Biochemist: The target is a pentatricopeptide repeat-containing protein from fabids, possibly a single domain of it: MTFDTLISCACEHSQEEAALKLLKKMEEDSCKPGVHTYAPLLKICCRKKRMKVLYFLLDHMFKNDVSIEVGTYSLLVRGLCKNGKLENACSFFEEMVLKGFVPKDSTYKMLIEELQVKGMEKEKKHIEKLMLQAKEKPNV

The starting antibody Fv is: VH: QVQLQQSAAELARPGASVKMSCKASGYTSSRAIIHWIKQRPGQGLEWIGYIIFLSGKTEYNQKFRDKTTLTADKSSSTAYMQLSSLTSEDSAVYYCARMNYFFHNLEYWGQGTLVTVSA VL: QAVVTQESALTTSPGETVTLTCRSSTGALADDYYANWVQEKPDHLFTGLIGGDNDRNPGVPARFSGSLIGDKAALTITGAQTEDEAIYFCALTHRRRAVFGGGTKLTVL

Structure prediction before any mutation:
């Protein structure tokens, strides 16, 4: 049974501490984590509002040069929005567009609504511009 | 470890422009946020602005918006700050500092670039 | 624009606990504000200590801790050491924009 399978299983049963220990063991065994390793961990951290653990995992992903897929971008933007971390949500939304992905309308509307509630007009206008750009030049 | 190496001291005349650099080394700089800070003797630290390498997005302290231009080159992991229309009030040490993308820490600081503006 | 105020100087002794404070002129801060603490040692050597509320940078000793409550950020050094003699700057950040305090000179006798 692979590390990715075990980590996903632990996350499905809300055992994030066990999943984190498996990630640590994966590295000790010289197995390189990939995007599929991190995705279930990121999801459970957003759901359980474990923001410091989420940030540790994201920093860990950056240090290992792990690329982020469109589904993971959507998960992060929505999760950060629901946890009130709007600056980071905007940053991942922008990164998604710059990499050529087109955000789903539901993800876009969630972010725009939260930015409006918080009075972040400069950020809101930037996100609106990015969404327009993404729709007009999909798949560059 | 991450290190920020800033360019050498600048001596300039009033009215001129200077452009200084801040080269990041260590782990990836694609998501780096580089802040620029001014220190005059006896004045403490003043925040100038930041740039995000990935997008080129900038933010400025309003005081410095007409004075400064921030740019970045992702391929060389180097951020730049240009100061224009120099006056004696621009004589200072200018620091770059890397903010952690997620924890918002100003973790690593460059050694500073001294700018001296003399008539 | 907010003004961030710090003590100008503090004196402590090795082994003592000392707390440096940092206040915003705008009163109580929302939960999307962060406090940064930066140490300046001789020859303009700046080291980031604490970010967020209490996130120590790598390599920063555990004796350093931070908090942000209301309009007040604090840096606590539990068991001060002679090498902790330095100038400490507070920066309050909001939406990645920063405002620096005037710095506190800490003397360890």
């Amino acid at each position: 049974m692979t590390f990715d399978t075990l980590i996903s299983c632990a996350c499905e049963h809300s055992q994030e501490e066990a999943a984190l220990k498996l990630l640590k063991k994966m590295e000790e065994d010289s197995c390189k984590p990939g995007v599929h390793t991190y995705a279930p961990l990121l999801k459970i951290c957003c759901r359980k509002k474990r923001m410091k653990v989420l940030y540790f995992l994201l920093d860990h992903m950056f240090k290992n040069d792990v690329s982020i897929e469109v589904g993971t971008y959507s998960l992060l933007v929505r999760g950060l929005c629901k946890n009130g971390k709007l600056e980071n949500a905007c940053s991942f939304f922008e990164e998604m567009v710059l990499k050529g992905f087109v955000p789903k309308d539901s993800t876009y509307k969630m972010l725009i609504e939260e930015l409006q509630v918080k009075g972040m007009e400069k950020e809101k206008k930037h996100i609106e511009k990015l969404m327009l750009q993404a729709k007009e030049k999909p798949n560059v | 470890q991450v290190q920020l190496q800033q360019s050498a001291a600048e001596l300039a005349r009033p009215g001129a422009s200077v452009k200084m650099s801040c080269k990041a080394s260590g782990y990836t700089s694609s998501r780096a946020i580089i802040h620029w800070i001014k220190q005059r003797p006896g004045q403490g630290l003043e925040w100038i602005g930041y740039i995000i390498f990935l997008s080129g997005k900038t933010e400025y302290n309003q005081k410095f918006r007409d004075k400064t231009t921030l740019t970045a080159d992702k391929s060389s992991s180097t951020a730049y700050m240009q100061l224009s229309s120099l006056t004696s009030e621009d004589s200072a040490v200018y620091y770059c500092a890397r903010m952690n993308y997620f924890f918002h820490n100003l973790e690593y600081w460059g050694q500073g670039t001294l700018v001296t503006v003399s008539a | 624009q907010a003004v961030v105020t710090q003590e100008s100087a503090l004196t402590t002794s090795p082994g003592e606990t000392v707390t440096l404070t940092c206040r915003s002129s705008t009163g109580a801060l929302a939960d999307d504000y962060y406090a940064n603490w930066v140490q300046e040692k001789p020859d303009h050597l700046f080291t980031g200590l604490i970010g967020g509320d209490n996130d120590r940078n790598p390599g920063v000793p555990a004796r350093f801790s931070g908090s942000l409550i209301g309009d007040k950020a604090a840096l606590t050094i539990t068991g001060a050491q002679t090498e902790d003699e330095a100038i400490y700057f507070c920066a309050l950040t909001h939406r990645r924009r920063a405002v620096f305090g005037g710095g506190t000179k800490l003397t360890v006798l």

Structural biologist: Every structure and binding outcome here is computed rather than measured.

Biochemist: Numbering each chain sequentially, the first design is VH p.Lys57Arg + VL p.Tyr34Gln. Neither original residue holds a steady target contact. Does it lose predicted affinity?

Structural biologist: No, it gains a great deal, becoming the best design so far. Arg57, in CDR-H2, lies against target His126 and hydrogen-bonds to it, while VH His104 and the VH Phe102 backbone gain hydrogen bonds to target Asn88. Gln34 makes no steady contact. Arginine's broad guanidinium plausibly helps, though neither substitution is tested alone.

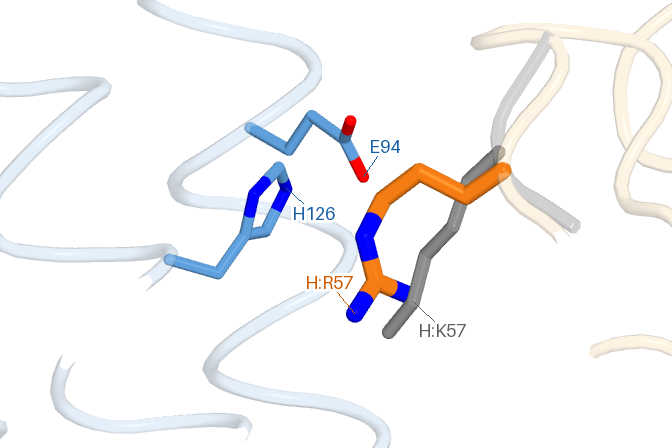
VH p.Lys57Arg beside target Glu94 and His126, with the old side chain gray, the new one orange and target residues blue. Each close-up shows one of several predicted models, with close polar atoms joined by dashes; the text counts only contacts that most of the models share.

Biochemist: Keeping both, consider VH p.Ser55Arg + p.Phe102Tyr. Ser55 hydrogen-bonds to target Glu94; Phe102, in CDR-H3, nestles among target Tyr55, Leu58, Asp59, Phe62 and Phe92. Is this likely to harm binding?

Structural biologist: Yes, predicted binding is far worse. The complex cannot be placed reliably, so there are no contacts to explain why.

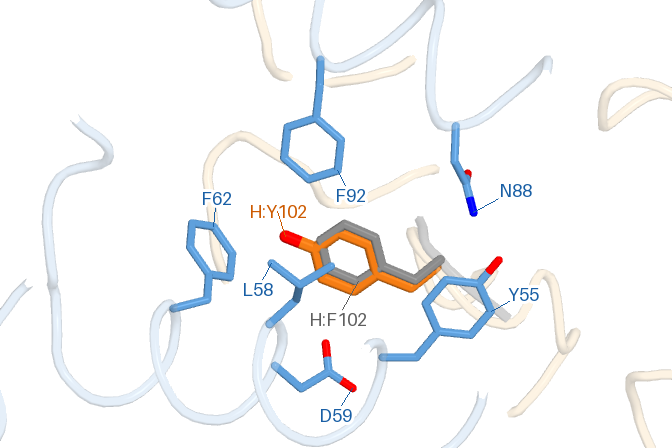
VH p.Phe102Tyr with target Tyr55, Leu58, Asp59, Phe62, Asn88 and Phe92.

Biochemist: Take VH p.Arg57Pro + VH p.Tyr101Phe + VL p.Arg95Tyr. Arg57 holds target His126, and Tyr101 rests on target Ser91. Arg95, in CDR-L3, lies against target Glu87 and Met120 and hydrogen-bonds to the Lys118 backbone. How would you characterise the effect?

Structural biologist: Unfavourable: modelled binding suffers. Phe101 and Tyr95 keep their packing, but the His126 and Lys118 bonds disappear, as does the VH Phe102 backbone bond to target Asn88. Losing these polar links probably matters.

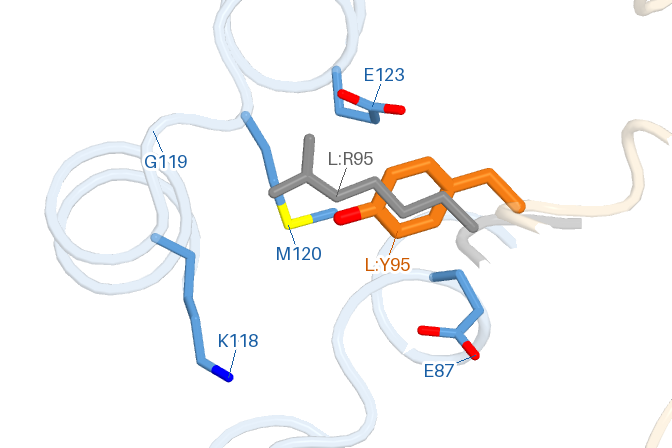
VL p.Arg95Tyr with target Glu87, Lys118, Met120 and Glu123.

Biochemist: In CDR-H2, Leu54 touches target Glu95; in CDR-L3, Arg96 hydrogen-bonds to target Asn88 and Ser91. Is the binder improved by VH p.Leu54Met + VL p.Arg96Ser?

Structural biologist: It appears not; predicted binding worsens. Met54 packs much as leucine does, but Ser96 only bonds to target Glu87 through its backbone, and VH His104 releases Asn88. Serine seems too short to reach arginine's partners.

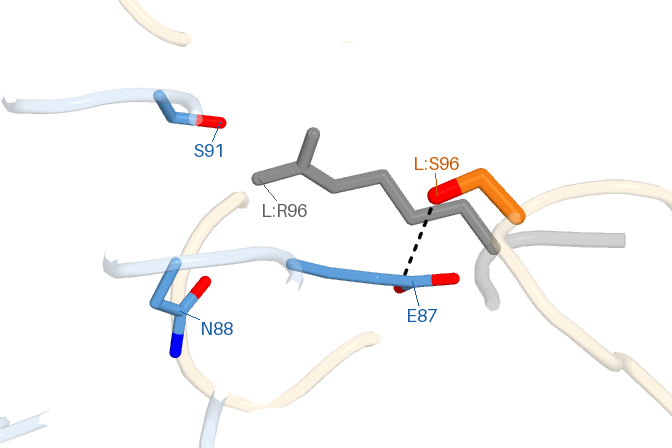
VL p.Arg96Ser with target Glu87, Asn88 and Ser91.

Biochemist: Now VH p.Tyr101Asn + VH p.Phe103Val + VL p.Arg95Tyr. Tyr101 and Arg95 start with the contacts already described; Phe103 leans on target Lys52 and Tyr55. Does this design lose affinity?

Structural biologist: Yes, affinity is predicted to fall. Asn101 only grazes target Asn88, Val103 retains just Tyr55, and Tyr95 again lacks the Lys118 bond. VH His104 and VL Arg96 also lose their Asn88 bonds. The smaller CDR-H3 residues may fit too loosely.

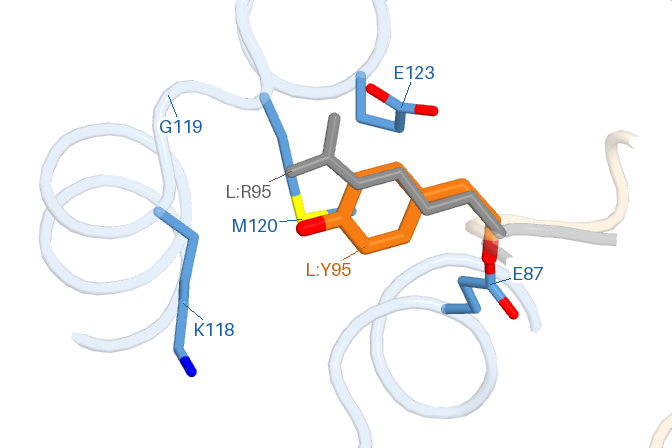
VL p.Arg95Tyr near target Glu87, Lys118, Met120 and Glu123.

Biochemist: In CDR-H1, Tyr27 touches target Lys63, while Arg31 lies on target Phe62 and salt-bridges to Glu95, near the like-charged Lys99. Arg57 holds target His126. Is VH p.Tyr27Ala + p.Arg31Tyr + p.Arg57Ile likely to be harmful?

Structural biologist: Yes, severely so in the prediction. No trustworthy binding arrangement emerges. Removing several anchors together could be responsible, but that is conjecture.

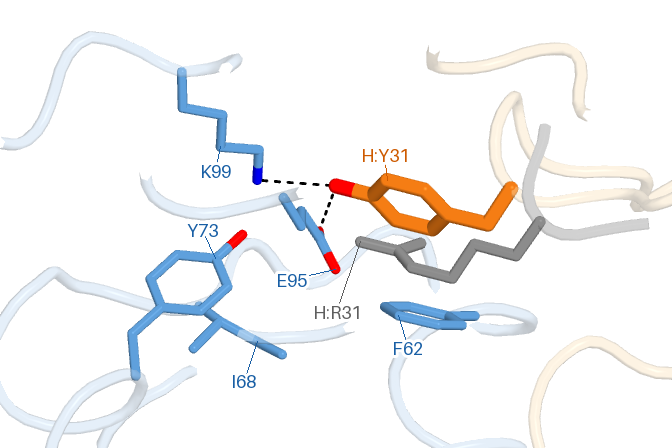
VH p.Arg31Tyr with target Phe62, Glu95 and Lys99.

Biochemist: Arg57 holds target His126, Glu59 salt-bridges to target Lys122, and Tyr101 sits on target Ser91. Characterise VH p.Arg57Leu + p.Glu59Pro + p.Tyr101Trp.

Structural biologist: Unfavourable: computed binding weakens. Trp101 spreads across target Asn88, Ser91 and Phe92, and VH Leu54 reaches target Leu98. However, Leu57 scarcely meets His126, Pro59 has no lasting partner, and VH Phe102 and His104 lose their Asn88 bonds. Extra packing apparently cannot replace the polar contacts.

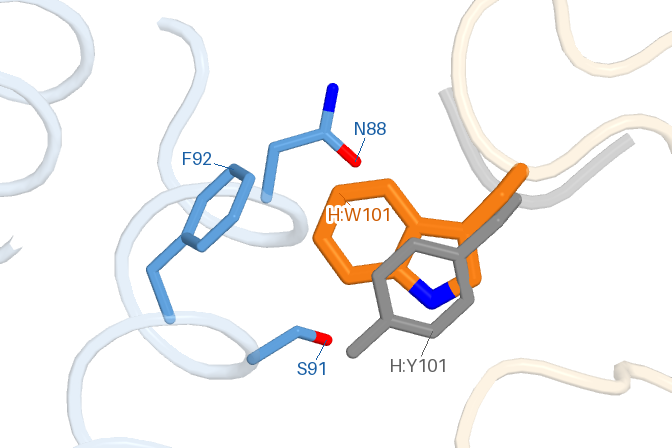
VH p.Tyr101Trp with target Asn88, Ser91 and Phe92.

Biochemist: VH Ser55 hydrogen-bonds to target Glu94, and Asn54 in CDR-L2 to target Lys52. Does VH p.Ser55Arg + VL p.Asn54Gln improve the binder?

Structural biologist: Apparently not; modelled binding worsens. Arg55 salt-bridges to Glu94 and touches target Leu98, while Gln54 only brushes Lys52. The lost hydrogen bond or arginine's bulk might outweigh the new charge pair.

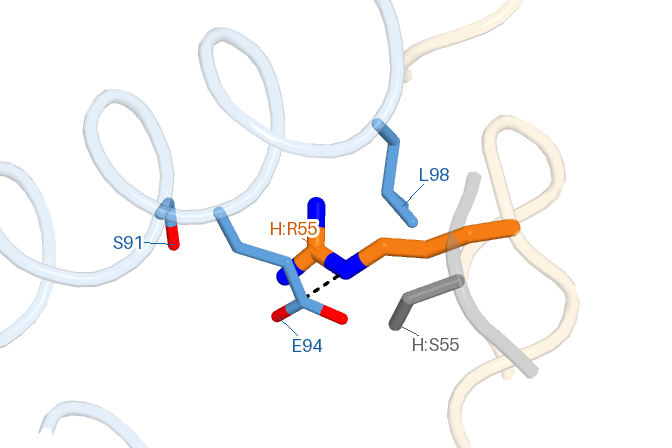
VH p.Ser55Arg with target Ser91, Glu94 and Leu98.

Biochemist: VL Gly52 skims target Lys52, and VL Arg96 bonds to target Asn88 and Ser91. Does VL p.Gly52Ser + p.Arg96Glu lose affinity?

Structural biologist: Yes, the predicted loss is large. Ser52 has no steady contact, and Glu96 hardly touches target Glu87. VH Arg57 leaves target His126, and the VH Phe102 backbone releases Asn88. An acid beside Glu87 may be repelled, besides forfeiting arginine's bonds.

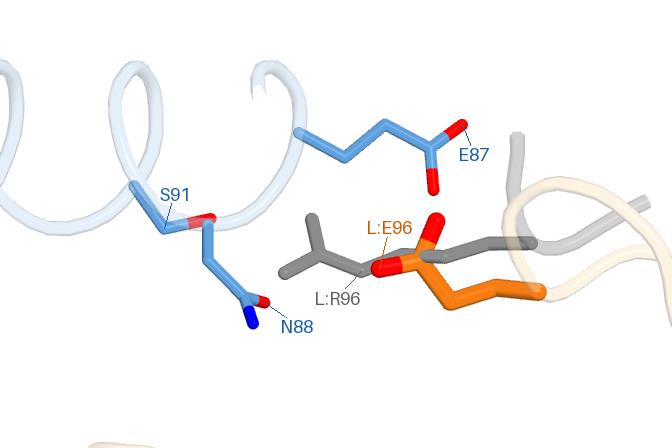
VL p.Arg96Glu with target Glu87, Asn88 and Ser91.

Biochemist: Next is VH p.Tyr27Ser + VH p.Phe102Trp + VL p.Asn54Gln. Tyr27 touches target Lys63, Phe102 fills the patch around target Phe62, and Asn54 bonds to target Lys52. Is harm likely?

Structural biologist: Yes, binding is expected to weaken. Trp102 keeps phenylalanine's partners and adds none, while Ser27 makes only glancing contact and Gln54 loses Lys52. Those peripheral losses may account for it.

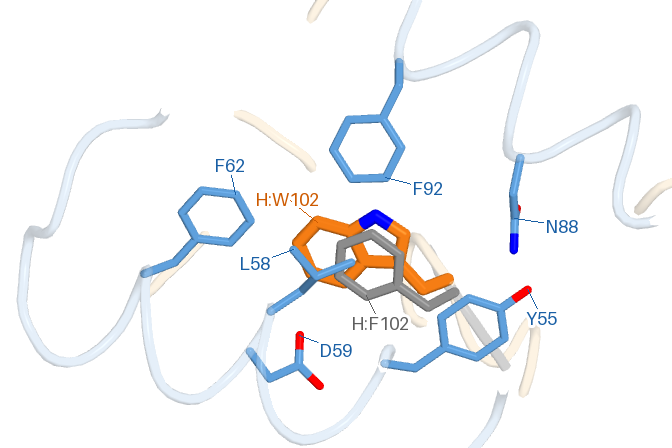
VH p.Phe102Trp with target Tyr55, Leu58, Asp59, Phe62, Asn88 and Phe92.

Biochemist: What is the effect of VH p.Glu59Leu + VL p.Arg95Met? Glu59 pairs with target Lys122, and Arg95 bonds to the target Lys118 backbone.

Structural biologist: Unfavourable: predicted binding suffers. Met95 lies against target Glu87, Met120 and Glu123, with a backbone bond to Glu87, which VH His104 now touches too. But the Lys122 and Lys118 links vanish, suggesting that this charged surface prefers charged partners.

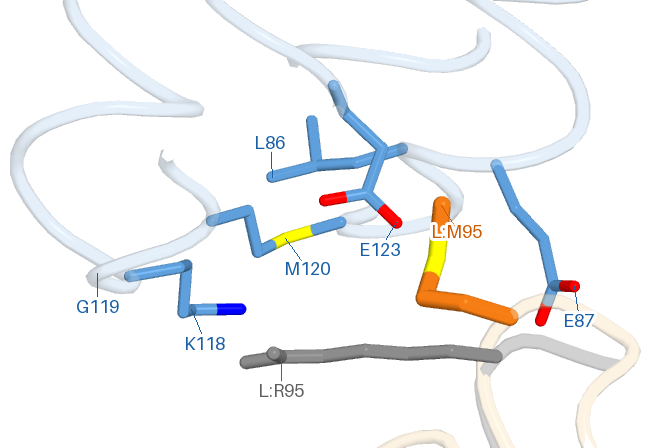
VL p.Arg95Met with target Glu87, Lys118, Met120 and Glu123.

Biochemist: Arg31 contacts target Phe62 and Glu95 near Lys99, Ile52 in CDR-H2 has no steady partner, and Phe103 leans on target Lys52 and Tyr55. Is the binder improved by VH p.Arg31His + p.Ile52Lys + p.Phe103Lys?

Structural biologist: It appears so; predicted binding strengthens, making this the best design so far. His31 keeps Phe62 and hydrogen-bonds to Glu95 without the charge conflict at Lys99. VH Lys52 bonds to target Ser91 and salt-bridges to Glu94, while Lys103 still lies on Tyr55. Both the new bonds and reduced repulsion could contribute.

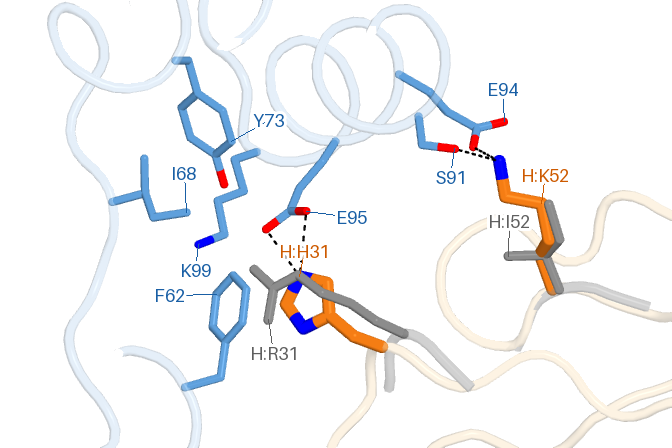
VH p.Arg31His + p.Ile52Lys with target Phe62, Ser91, Glu94, Glu95 and Lys99.

Biochemist: Carrying those forward, consider VH p.Ser30Glu + VH p.Tyr101Phe + VL p.Arg96Tyr. Ser30 has no steady contact, Tyr101 touches target Ser91, and Arg96 bonds to target Asn88 and Ser91. Is affinity lost?

Structural biologist: No, predicted affinity is roughly preserved, and the best design so far stands. Glu30 pairs with target Lys99 but sits near the like-charged Glu95. Phe101 adds target Phe62 and Phe92, and VH Leu54 reaches target Leu98. However, VH Phe102 loses Phe92, and Tyr96 bonds only to Ser91. Gains and losses may cancel.

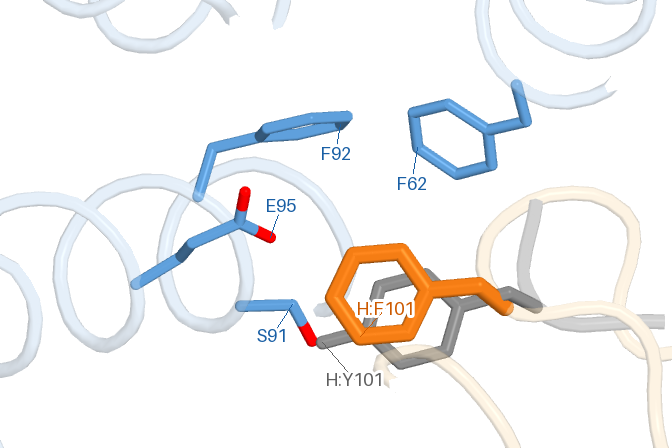
VH p.Tyr101Phe with target Phe62, Ser91, Phe92 and Glu95.

Biochemist: Take VH p.Tyr101Phe + VH p.Phe102Tyr + VL p.Arg96Tyr. Tyr101 and Arg96 start as before; Phe102 contacts target Tyr55, Leu58, Phe62 and Phe92. Is this likely to be harmful?

Structural biologist: No, it is predicted to be beneficial, and becomes the best design so far. Tyr102 keeps that packing and hydrogen-bonds to target Asp59, which also pairs with VH Lys103. Phe101 touches target Ser91 and Phe92, while Tyr96 bonds to Ser91 and the target Glu87 backbone. Tyr102's hydroxyl plausibly helps, but is not isolated: it fares badly alongside VH p.Ser55Arg, and this design also omits VH p.Ser30Glu.

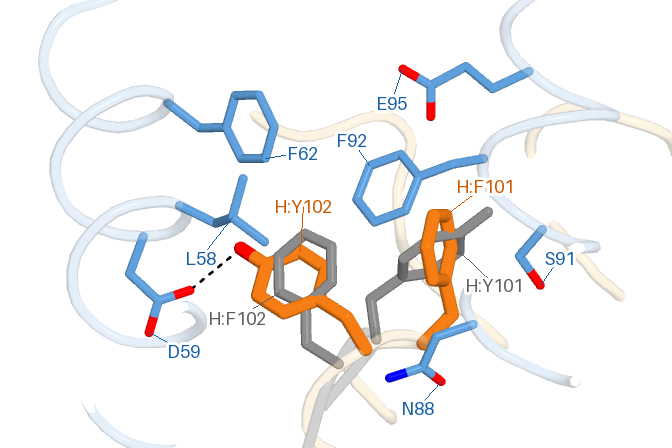
VH p.Phe102Tyr + p.Tyr101Phe with target Asp59, Phe62, Asn88, Ser91 and Phe92.

Biochemist: In that design, Leu54 touches target Glu95 and Leu98, and Ser55 bonds to target Glu94. Characterise VH p.Leu54Phe + p.Ser55Thr.

Structural biologist: Neutral: modelled binding is about the same, so neither is kept. Phe54 shifts onto target Leu98 and Lys99; Thr55 touches Glu94 and Leu98 without the hydrogen bond. New links from VH Asn100 to target Asp59, and VL Arg95 to target Glu87 and Glu123, may compensate.

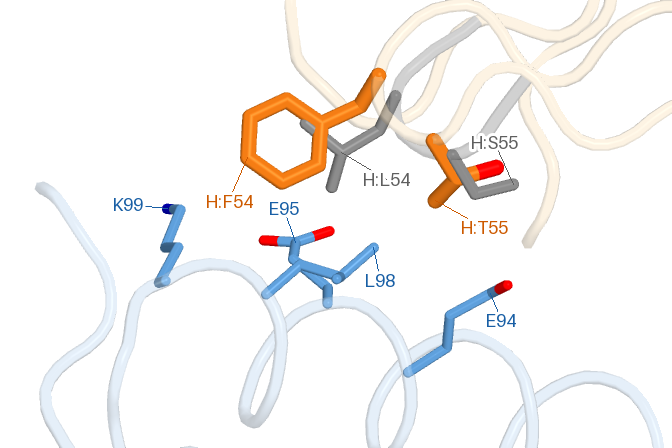
VH p.Leu54Phe + p.Ser55Thr with target Glu94, Glu95, Leu98 and Lys99.

Biochemist: Which design is best overall?

Structural biologist: The one combining VH p.Arg31His + p.Ile52Lys + p.Lys57Arg + p.Tyr101Phe + p.Phe102Tyr + p.Phe103Lys with VL p.Tyr34Gln + p.Arg96Tyr. It is predicted to bind far better than the start, through a confidently modelled interface: VH: QVQLQQSAAELARPGASVKMSCKASGYTSSHAIIHWIKQRPGQGLEWIGYIKFLSGRTEYNQKFRDKTTLTADKSSSTAYMQLSSLTSEDSAVYYCARMNFYKHNLEYWGQGTLVTVSA VL: QAVVTQESALTTSPGETVTLTCRSSTGALADDYQANWVQEKPDHLFTGLIGGDNDRNPGVPARFSGSLIGDKAALTITGAQTEDEAIYFCALTHRYRAVFGGGTKLTVL

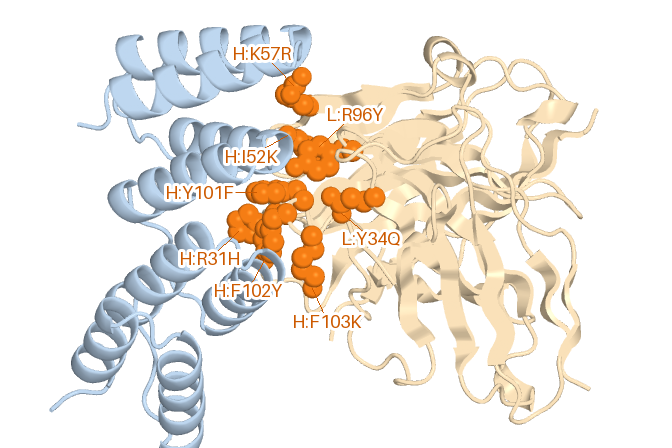
The final complex, with the target pale blue, the binder pale orange and side chains differing from the start as orange spheres.

Biochemist: What does this target want from a binder?

Structural biologist: The predictions favour an aromatic centre surrounded by matched polar contacts. VH Tyr102 covers the helical patch of target Tyr55, Leu58, Phe62 and Phe92, with Phe101 alongside. The target's acids suit donors and positive charges: VH Tyr102 and Lys103 for Asp59, VH Lys52 and Ser55 for Glu94, VH His31 for Glu95, and VL Arg95 for Glu87. Its lysines suit acids, with VH Glu59 meeting Lys122 and VL Asp55 meeting Lys52. They also favour keeping VH Arg57 against target His126, the VH His104 and Tyr102 backbone bonds to target Asn88, and a long donor at VL 96 reaching target Ser91.

They disfavour designs with serine or glutamate at VL 96, arginine at VH 55, glutamine at VL 54, or nonpolar replacements for VH Arg57, VH Glu59 or VL Arg95. Because substitutions always come in groups, each preference remains an inference.